# Side-chain swaps in a nanobody designed against a SnoaL-like protein

The target is a SnoaL-like protein from Geodermatophilus: MTVSEQHDPVAAYGAAWLATDEQDRRALLARAWAPDGVYCDPLDLVTGREALAAHIAATQASLAGGRVEVTGEPTRHHDSALFHWRITDASGATVLTGLDVVQFDDAGRIRRLTGFFDDAPAAS

The starting nanobody, numbered sequentially along its chain, is: QVQLQESGGGLVQAGGSLRLSCAASGSISSHRMWGWYRQAPGKQREFVAISVLGRRRIAGSVKGRFTISRDNAKNTVYLQMNSLEPEDTAVYYCNVLPSSKVYWGQGTQVTVSA

Predicted complex (target, then binder):
Amino acid sequence: MTVSEQHDPVAAYGAAWLATDEQDRRALLARAWAPDGVYCDPLDLVTGREALAAHIAATQASLAGGRVEVTGEPTRHHDSALFHWRITDASGATVLTGLDVVQFDDAGRIRRLTGFFDDAPAAS
Amino acid sequence: QVQLQESGGGLVQAGGSLRLSCAASGSISSHRMWGWYRQAPGKQREFVAISVLGRRRIAGSVKGRFTISRDNAKNTVYLQMNSLEPEDTAVYYCNVLPSSKVYWGQGTQVTVSA
């Protein structure tokens, strides 16, 4: 991991989804997320770091040992980035995938995240 | 607040079928994520199936044997389990994830005898 990757807000955001300690998660979100940043996906709209930390913890609890991981490299231009993600269960089996579009503030933190779920996997 | 109650578990011979139900009290939006998980003694709770936004995912270990469905009018999600094997023996839990709090049911025991 390079020094520039450690300061990357998308990498810090992804690390917050992997953190299991609440203090670590809060520290990562303080680096990645604007204080009044908005998280929006098809199920929920959540504002601020504390509400987002609670949302992440509840999602982790619902997965019972699963993981939410940013996958691949973000595509970036101007104040925006797009990245893909994957949810796996404790055995590593894919539960859900999707993508997020984020917009950064002048300090380089995510001020808005808009998430989308991928279509269902091939018909099962 | 949402409260969840699983039902439909029991003892069944290998090759048999069971249908689990998870009924919710309180208001549930049709776009919520519902999940089924199971936990055998001494093992971690593992993913079985989810239903979200009209989409379904089924764990690979039970794909082709288990099906998730939902009845929004009854605030109920179902797990149809066919061709049961002894390895399917576990307590089955449902959950639902609203915004920032997950709700779990109490679980229902499924026991598959050889």

All structures and binding effects described here come from computation rather than measurement.

## Trial 1: CDR1 and CDR3

The binder swaps p.His31Ile, p.Met33Leu and p.Ser100Tyr are expected to reduce affinity sharply relative to the starting design. Beforehand, His31 rests against target Leu43, Met33 grazes it, and Ser100 skims target Ala54, His55 and Ala58. The variant cannot be placed reliably. Tyrosine may be too bulky beside that helix, though any of the swaps could be responsible.

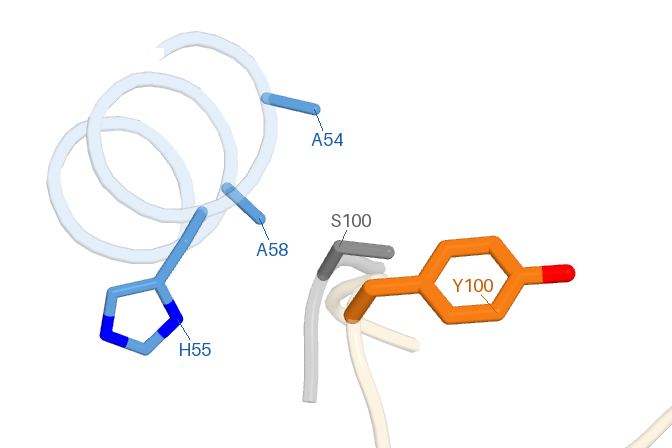
The p.Ser100Tyr swap, overlaid on the earlier pose near target Ala54, His55 and Ala58, with the old side chain gray, the new one orange and target residues blue. Here and below, any dashes link polar atoms that lie close in one sampled model; some don't hold up in repeat predictions, and the text doesn't count them.

## Trial 2: CDR2 and CDR3

With p.Arg57Tyr and p.Lys101Arg, the modelled interaction gets weaker. Arg57 originally lies against target Pro121, while Lys101 only brushes target Ala58. No dependable pose emerges. Since position 101 keeps its charge, the rigid ring at 57 is the likelier cause.

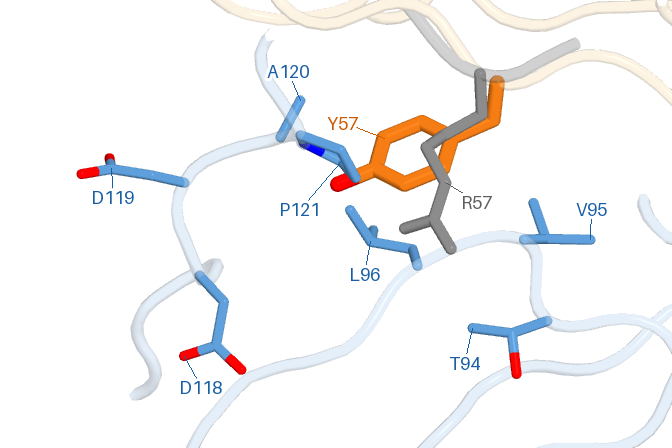
The p.Arg57Tyr swap near target Thr94 to Leu96 and Asp118 to Pro121.

## Trial 3: CDR1 and CDR2

Together, p.His31Arg and p.Arg56Phe are predicted to stabilize the complex, and both are carried forward. Arg31 touches target Leu43 more lightly than histidine does, and neither residue at 56 makes steady contact. The contacts do not explain the gain.

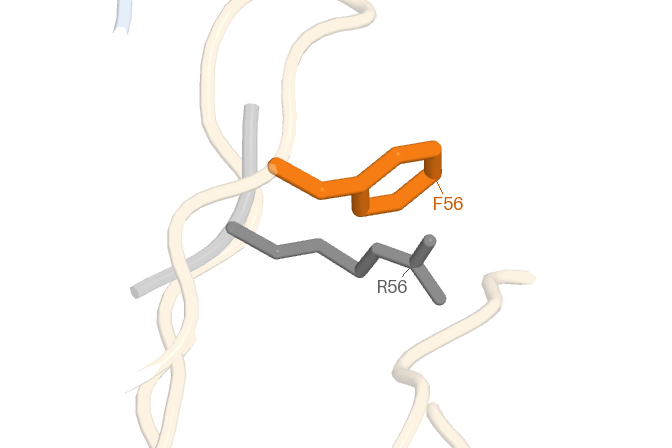
The p.Arg56Phe swap, with no target residue near enough to draw.

## Trial 4: CDR2 and CDR3

Combining p.Arg55Ile, p.Arg57Asn and p.Ser99Asn leaves predicted affinity about level with the best design so far, which is retained. Ile55 trades a salt bridge to target Asp119 for nonpolar contact with target Leu96, Phe117 and Ala120. Asn57 keeps arginine's hydrogen bond to the target backbone at Val95 and adds one at Thr94. Asn99 retains a backbone bond to target Asp44 but loses that to His55, which binder Ser100 now engages. Gains and losses may cancel.

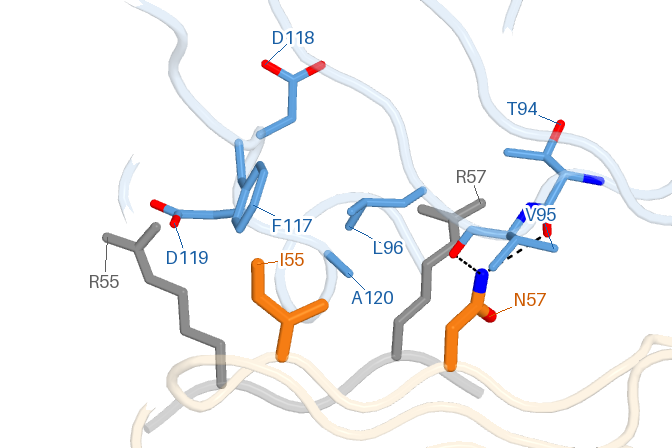
The p.Arg55Ile and p.Arg57Asn swaps near target Thr94 to Leu96 and Phe117 to Ala120.

## Trial 5: CDR2 and CDR3

The pair p.Arg55Ile and p.Val102Ala is predicted to destabilize the complex severely. It removes the salt bridge to target Asp119 and shortens a side chain resting on target Ala61 and Ser62. With the pose uncertain, no compensating contacts can be identified.

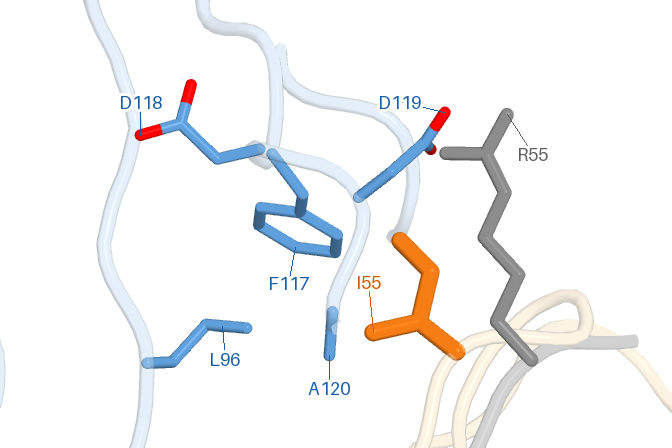
The p.Arg55Ile swap near target Leu96 and Phe117 to Ala120.

## Trial 6: All three CDRs

A large loss of affinity is expected from p.Arg31Gly, p.Arg55Ser and p.Ser99Ile. Arg31 contributes only a glancing contact with target Leu43, but Arg55 pairs with target Asp119, and the Ser99 backbone bonds to target Asp44 and His55. The variant finds no convincing pose. Serine at 55 offers neither charge nor much nonpolar surface, which may contribute.

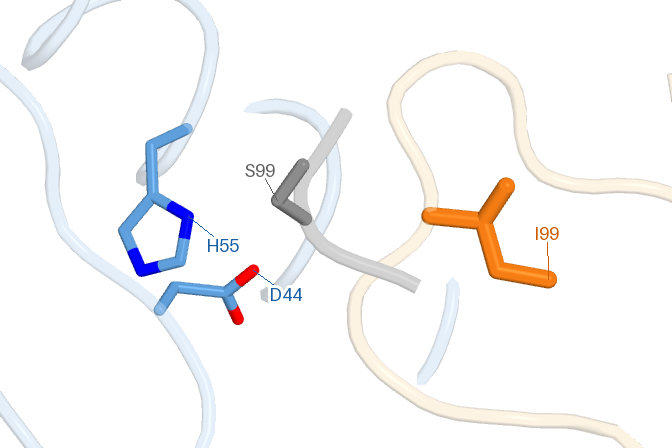
The p.Ser99Ile swap beside target Asp44 and His55.

## Trial 7: CDR2 and CDR3

The modelled interaction gets stronger with p.Arg55Ile, p.Arg57Asn and p.Val102Ala, giving a new best design so far. Ile55 gives up the salt bridge to lie against target Phe117 and Ala120, Asn57 bonds to the target backbone at Thr94 and Val95, and Ala102 preserves contact with target Ala61 and Ser62. Nearby, binder Leu97 gains target Ser62 and Pro98 gains target Leu43 and Asp44, while Ser99 loosens its hold.

Only Asn57 separates this variant from trial 5, so it makes the difference in this background, perhaps because its short amide suits the exposed target backbone.

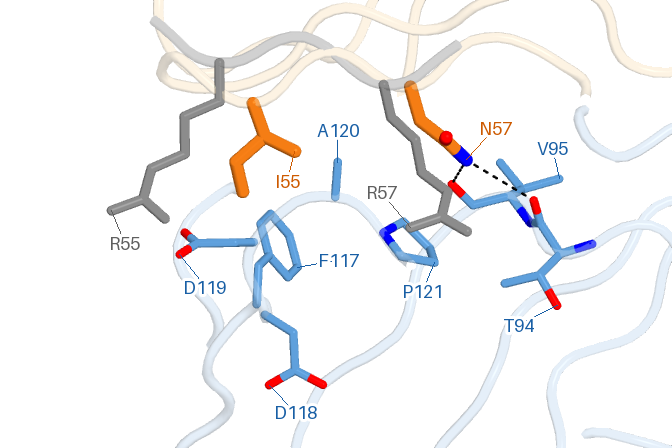
The p.Arg55Ile and p.Arg57Asn swaps near target Thr94, Val95 and Phe117 to Pro121.

## Trial 8: CDR2

Introducing p.Ile50Pro, p.Val52Thr and p.Asn57Ile is expected to reduce affinity greatly. Previously, Ile50 covers target Val95 and Leu96, Val52 meets target Leu43 and Phe117, and Asn57 bonds to the target backbone. No trustworthy pose remains. Proline could distort the binder strand, threonine brings a hydroxyl to a nonpolar patch, and an isoleucine side chain cannot hydrogen-bond.

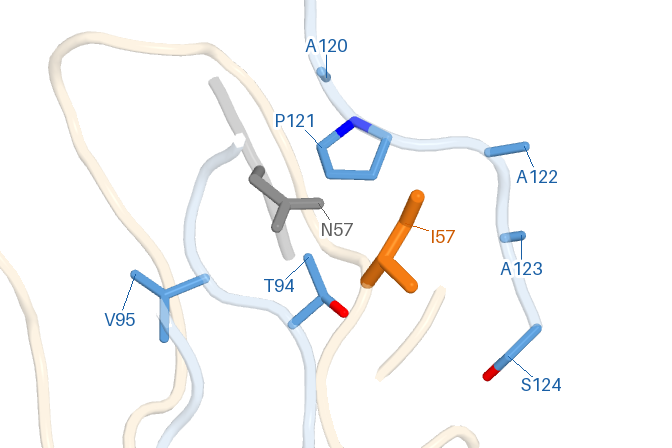
The p.Asn57Ile swap, overlaid on the earlier pose near target Thr94, Val95 and Ala120 to Ser124.

## Trial 9: CDR1 and CDR2

The swaps p.Ser30Arg, p.Arg32Ala and p.Phe56Arg are predicted to stabilize the complex substantially, and all are kept. Position 30 makes no steady contact before or after, 32 still grazes target Leu43, and 56 still grazes target Ala120. The changes lie elsewhere: binder Leu97 gains target Leu43 and Ala58, Val52 and Leu53 withdraw from that leucine, and Ile55 shifts from target Ala120 to Asp119. The loops may settle better, but no single swap can be credited.

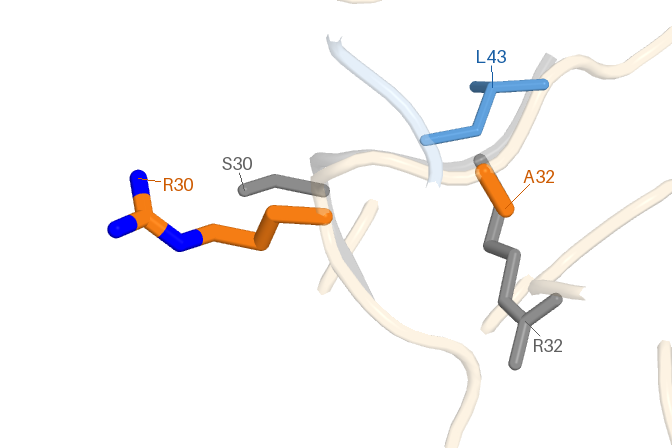
The p.Arg32Ala and p.Ser30Arg swaps with target Leu43.

## Trial 10: CDR2 and CDR3

After p.Val52Ile, p.Ile55Arg and p.Ser99Asn, the modelled interaction gets much weaker. Ile52 keeps target Phe117 and reaches target Leu43, which binder Leu97 loses. Arg55 abandons isoleucine's contacts with target Phe117 and Asp119 and bonds to the backbone of target Asp118, without recovering its former salt bridge. Position 99 remains marginal, so the lost nonpolar contacts are a plausible cause.

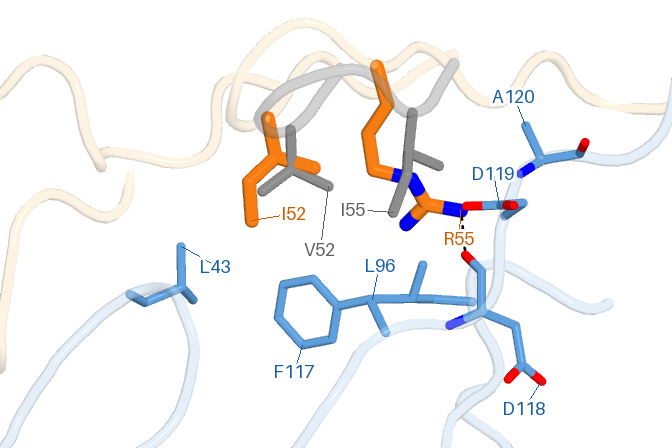
The p.Ile55Arg and p.Val52Ile swaps near target Leu43, Leu96 and Phe117 to Ala120.

## Trial 11: All three CDRs

Predicted affinity falls steeply with p.Met33Val, p.Ile50Pro and p.Ala102Gly. In the best design so far, Met33 lightly touches target Leu43, Ser62 and Leu96, Ile50 sits against target Val95 and Leu96, and Ala102 meets target Ala61 and Ser62. The variant's placement is unresolved. Pro50 recurs from trial 8, making it a suspect, although glycine also removes the side chain facing the target helix.

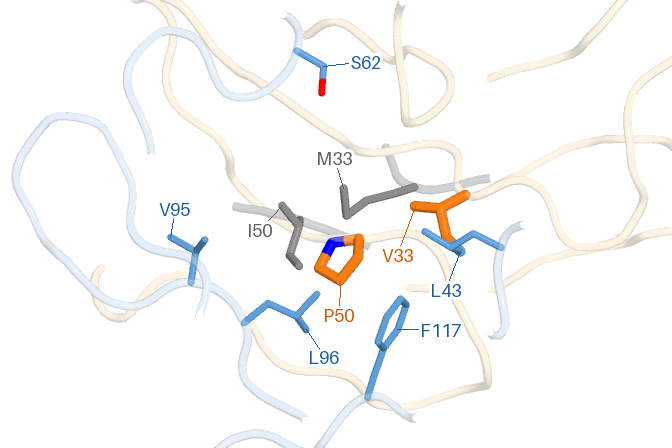
The p.Met33Val and p.Ile50Pro swaps near target Leu43, Ser62, Val95, Leu96 and Phe117.

## Trial 12: All three CDRs

The combination p.Met33Trp, p.Asn57Met and p.Ala102Ile is predicted to destabilize the complex markedly, and yields no reliable pose. Methionine lacks the amide of Asn57, which bonds to the backbone of target Val95. Tryptophan may crowd the space near target Leu43, Ser62 and Leu96, and isoleucine may do likewise against target Ala61 and Ser62.

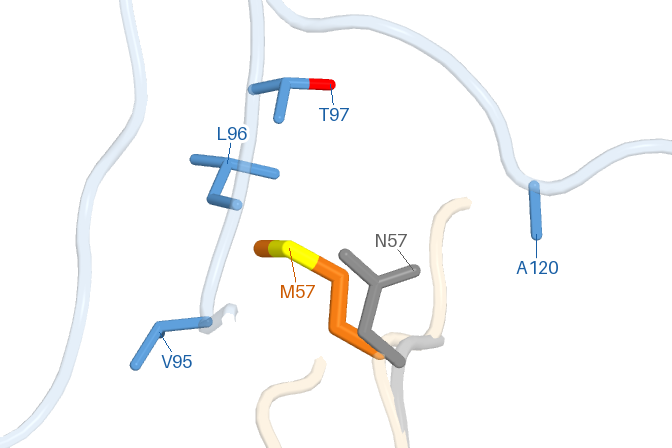
The p.Asn57Met swap, overlaid on the earlier pose near target Val95 to Thr97 and Ala120.

## Trial 13: CDR3

On its own, p.Pro98Val is expected to enhance affinity, and it joins the best design so far. Proline grazes target Leu43, whereas valine makes no steady contact, so the benefit appears indirect. Binder Ser100 gains hydrogen bonds to target Asp44 and His55, and Arg31 settles against target Leu43, although Leu97 loses target Ser62. Removing the proline ring may free the loop to position Ser100.

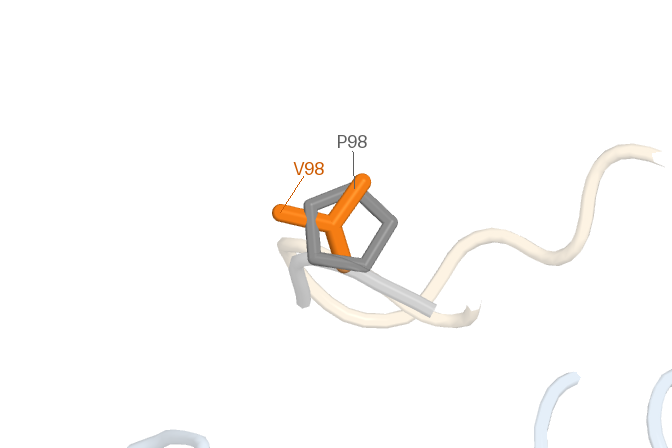
The p.Pro98Val swap, with no target residue within drawing range.

## Trial 14: CDR2 and CDR3

The modelled interaction is essentially unchanged by p.Arg56Ile, p.Val98Thr and p.Ser99Arg, which are not kept. As before, position 56 skims target Ala120, 98 has no steady partner, and 99 skims target Asp44. Binder Met33 gains target Phe117 while Phe47 loses target Thr94. These swapped positions seem tolerant because they contribute little direct contact.

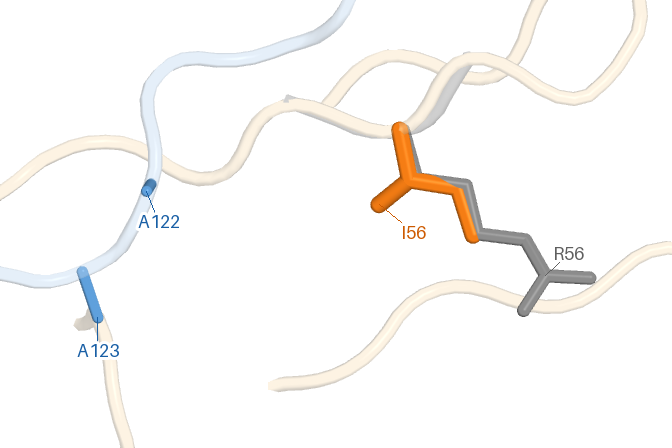
The p.Arg56Ile swap near target Ala122 and Ala123.

## Trial 15: CDR2

With p.Leu53Ile and p.Asn57Arg, expected affinity hardly moves, and the best design so far stands. Ile53 touches target Pro42 more lightly than leucine does. Arg57 replaces the bond to target Val95 with faint contacts along target Thr94 to Thr97, Ala120 and Pro121, and binder Phe47 loses target Thr94. Asparagine therefore appears dispensable here, despite its importance in trial 7.

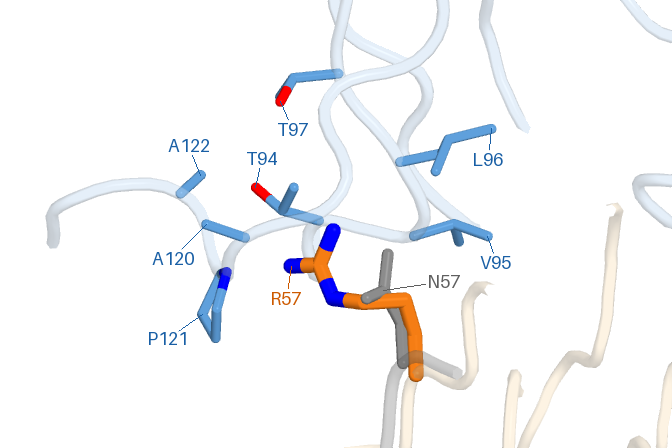
The p.Asn57Arg swap near target Thr94 to Thr97 and Ala120 to Ala122.

## Trial 16: All three CDRs

The swaps p.Arg31Trp, p.Asn57Met and p.Ser100Ile are expected to reduce affinity drastically. Each replaces a hydrogen-bonding residue: Arg31 bonds to the backbone of target Pro42, Asn57 to that of target Val95, and Ser100 to target Asp44 and His55. The variant has no credible pose, possibly because these more hydrophobic replacements leave polar target groups unsatisfied.

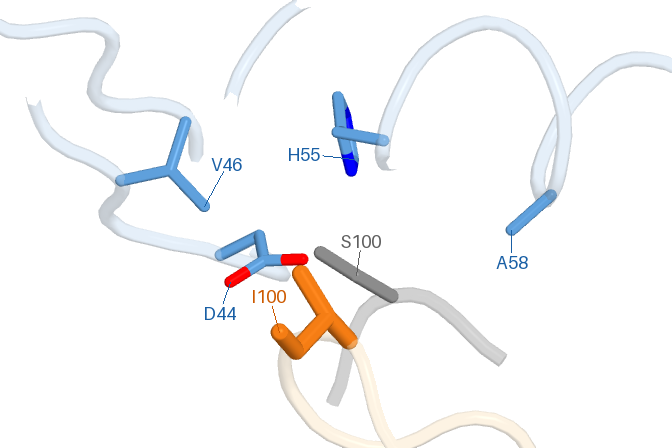
The p.Ser100Ile swap near target Asp44, Val46, His55 and Ala58.

## Trial 17: CDR1 and CDR3

Making p.Ala32Val, p.Leu97Ile and p.Ser100Thr is predicted to destabilize the complex greatly. Val32, like alanine, only brushes target Leu43. Ile97 keeps target Thr59 but exchanges Ala58 for Ser62. Thr100 leans on target Ala54 and His55 without serine's hydrogen bonds to Asp44 and His55. Binder Leu53 gains target Leu43, while Ala102 loses target Ala61. Branching close to the backbone at 97 and 100 may displace CDR3, even though threonine retains a hydroxyl.

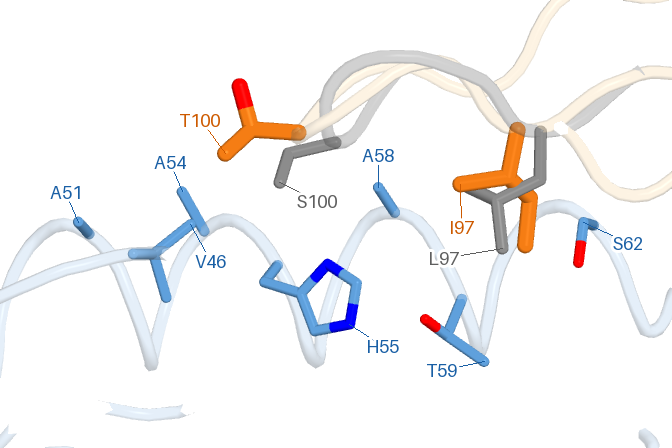
The p.Ser100Thr and p.Leu97Ile swaps near target Val46, Ala54, His55, Ala58, Thr59 and Ser62.

## Trial 18: CDR2 and CDR3

With p.Ile50Tyr, p.Val52Tyr and p.Lys101Phe, the modelled interaction gets far weaker. Ile50 normally contacts target Val95 and Leu96, Val52 meets target Phe117, and Lys101 just reaches target Ala58. The variant cannot be positioned with confidence. The tyrosines may overfill a patch that accommodates compact aliphatic side chains.

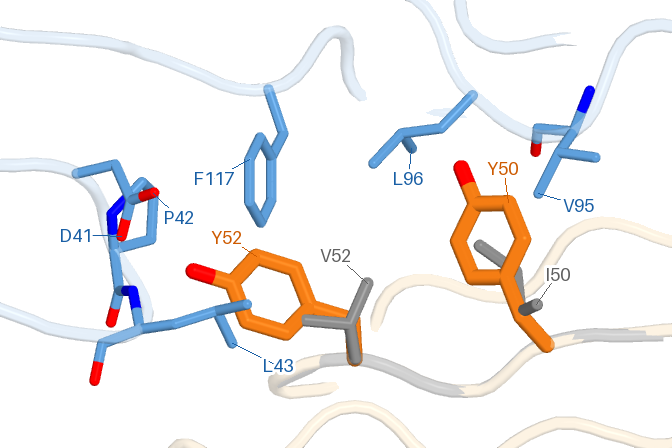
The p.Val52Tyr and p.Ile50Tyr swaps, overlaid on the earlier pose near target Asp41 to Leu43, Val95, Leu96 and Phe117.

## Trial 19: CDR2 and CDR3

A pronounced drop in affinity is expected from p.Leu53Phe, p.Arg56Ser and p.Ser100Lys. Beforehand, Leu53 rests on target Pro42, Arg56 grazes target Ala120, and Ser100 bonds to target Asp44 and His55. The new pose is undetermined. Lysine could in principle pair with the aspartate but may be too long for serine's site, and phenylalanine may crowd the proline.

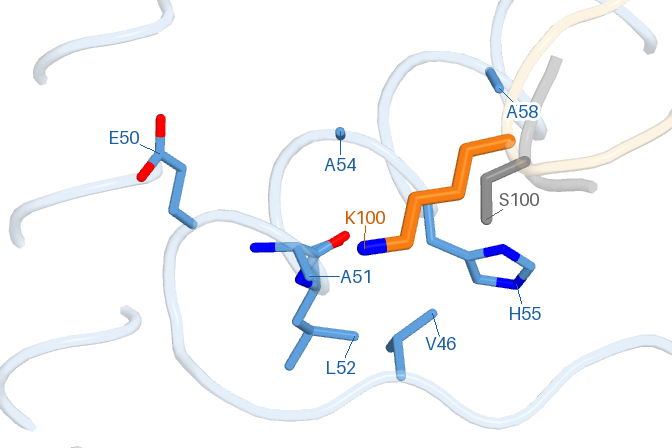
The p.Ser100Lys swap, overlaid on the earlier pose near target Val46, Ala54, His55 and Ala58.

## The resulting design and the target's preferences

The best design overall comes from trial 13 and is predicted to bind far more strongly than the start. It carries p.Ser30Arg, p.His31Arg, p.Arg32Ala, p.Arg55Ile, p.Arg57Asn, p.Pro98Val and p.Val102Ala.

Its sequence is: QVQLQESGGGLVQAGGSLRLSCAASGSISRRAMWGWYRQAPGKQREFVAISVLGIRNIAGSVKGRFTISRDNAKNTVYLQMNSLEPEDTAVYYCNVLVSSKAYWGQGTQVTVSA

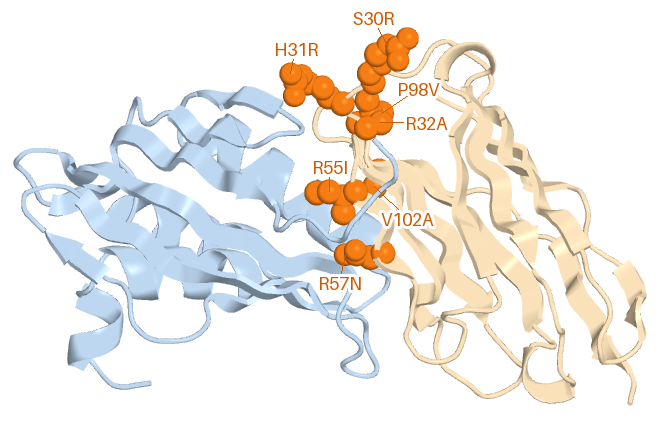
The final complex, with the target pale blue, the binder pale orange and side chains that differ from the start as orange spheres.

The predictions favor compact aliphatic side chains at binder positions 50, 52 and 55, against target Val95, Leu96 and Phe117. Ile55 is favored in company with Asn57, which bonds to the target backbone, although arginine at 57 is tolerated in the later background. Binder Arg31, Met33 and Leu53 cover target Pro42 and Leu43.

Along the target helix, the predictions favor Leu97 against Ala58 and Thr59, and a small residue at 102 against Ala61 and Ser62. They also favor serine at 100, bonding to target Asp44 and His55, with valine or threonine rather than proline at 98. The unvaried binder residues Arg45, Phe47, Asn95 and Trp104 add contacts around target Ala61 to Ala64, Asp89 and Val95. Binder positions 56 and 99 allow some latitude.

The predictions disfavor proline at 50, aromatic rings at 50 and 52, hydrophobic replacements at 57, substitutions for Met33, and anything larger than serine at 100. These warnings come from combined swaps, so each is less certain than the isolated benefit of replacing Pro98.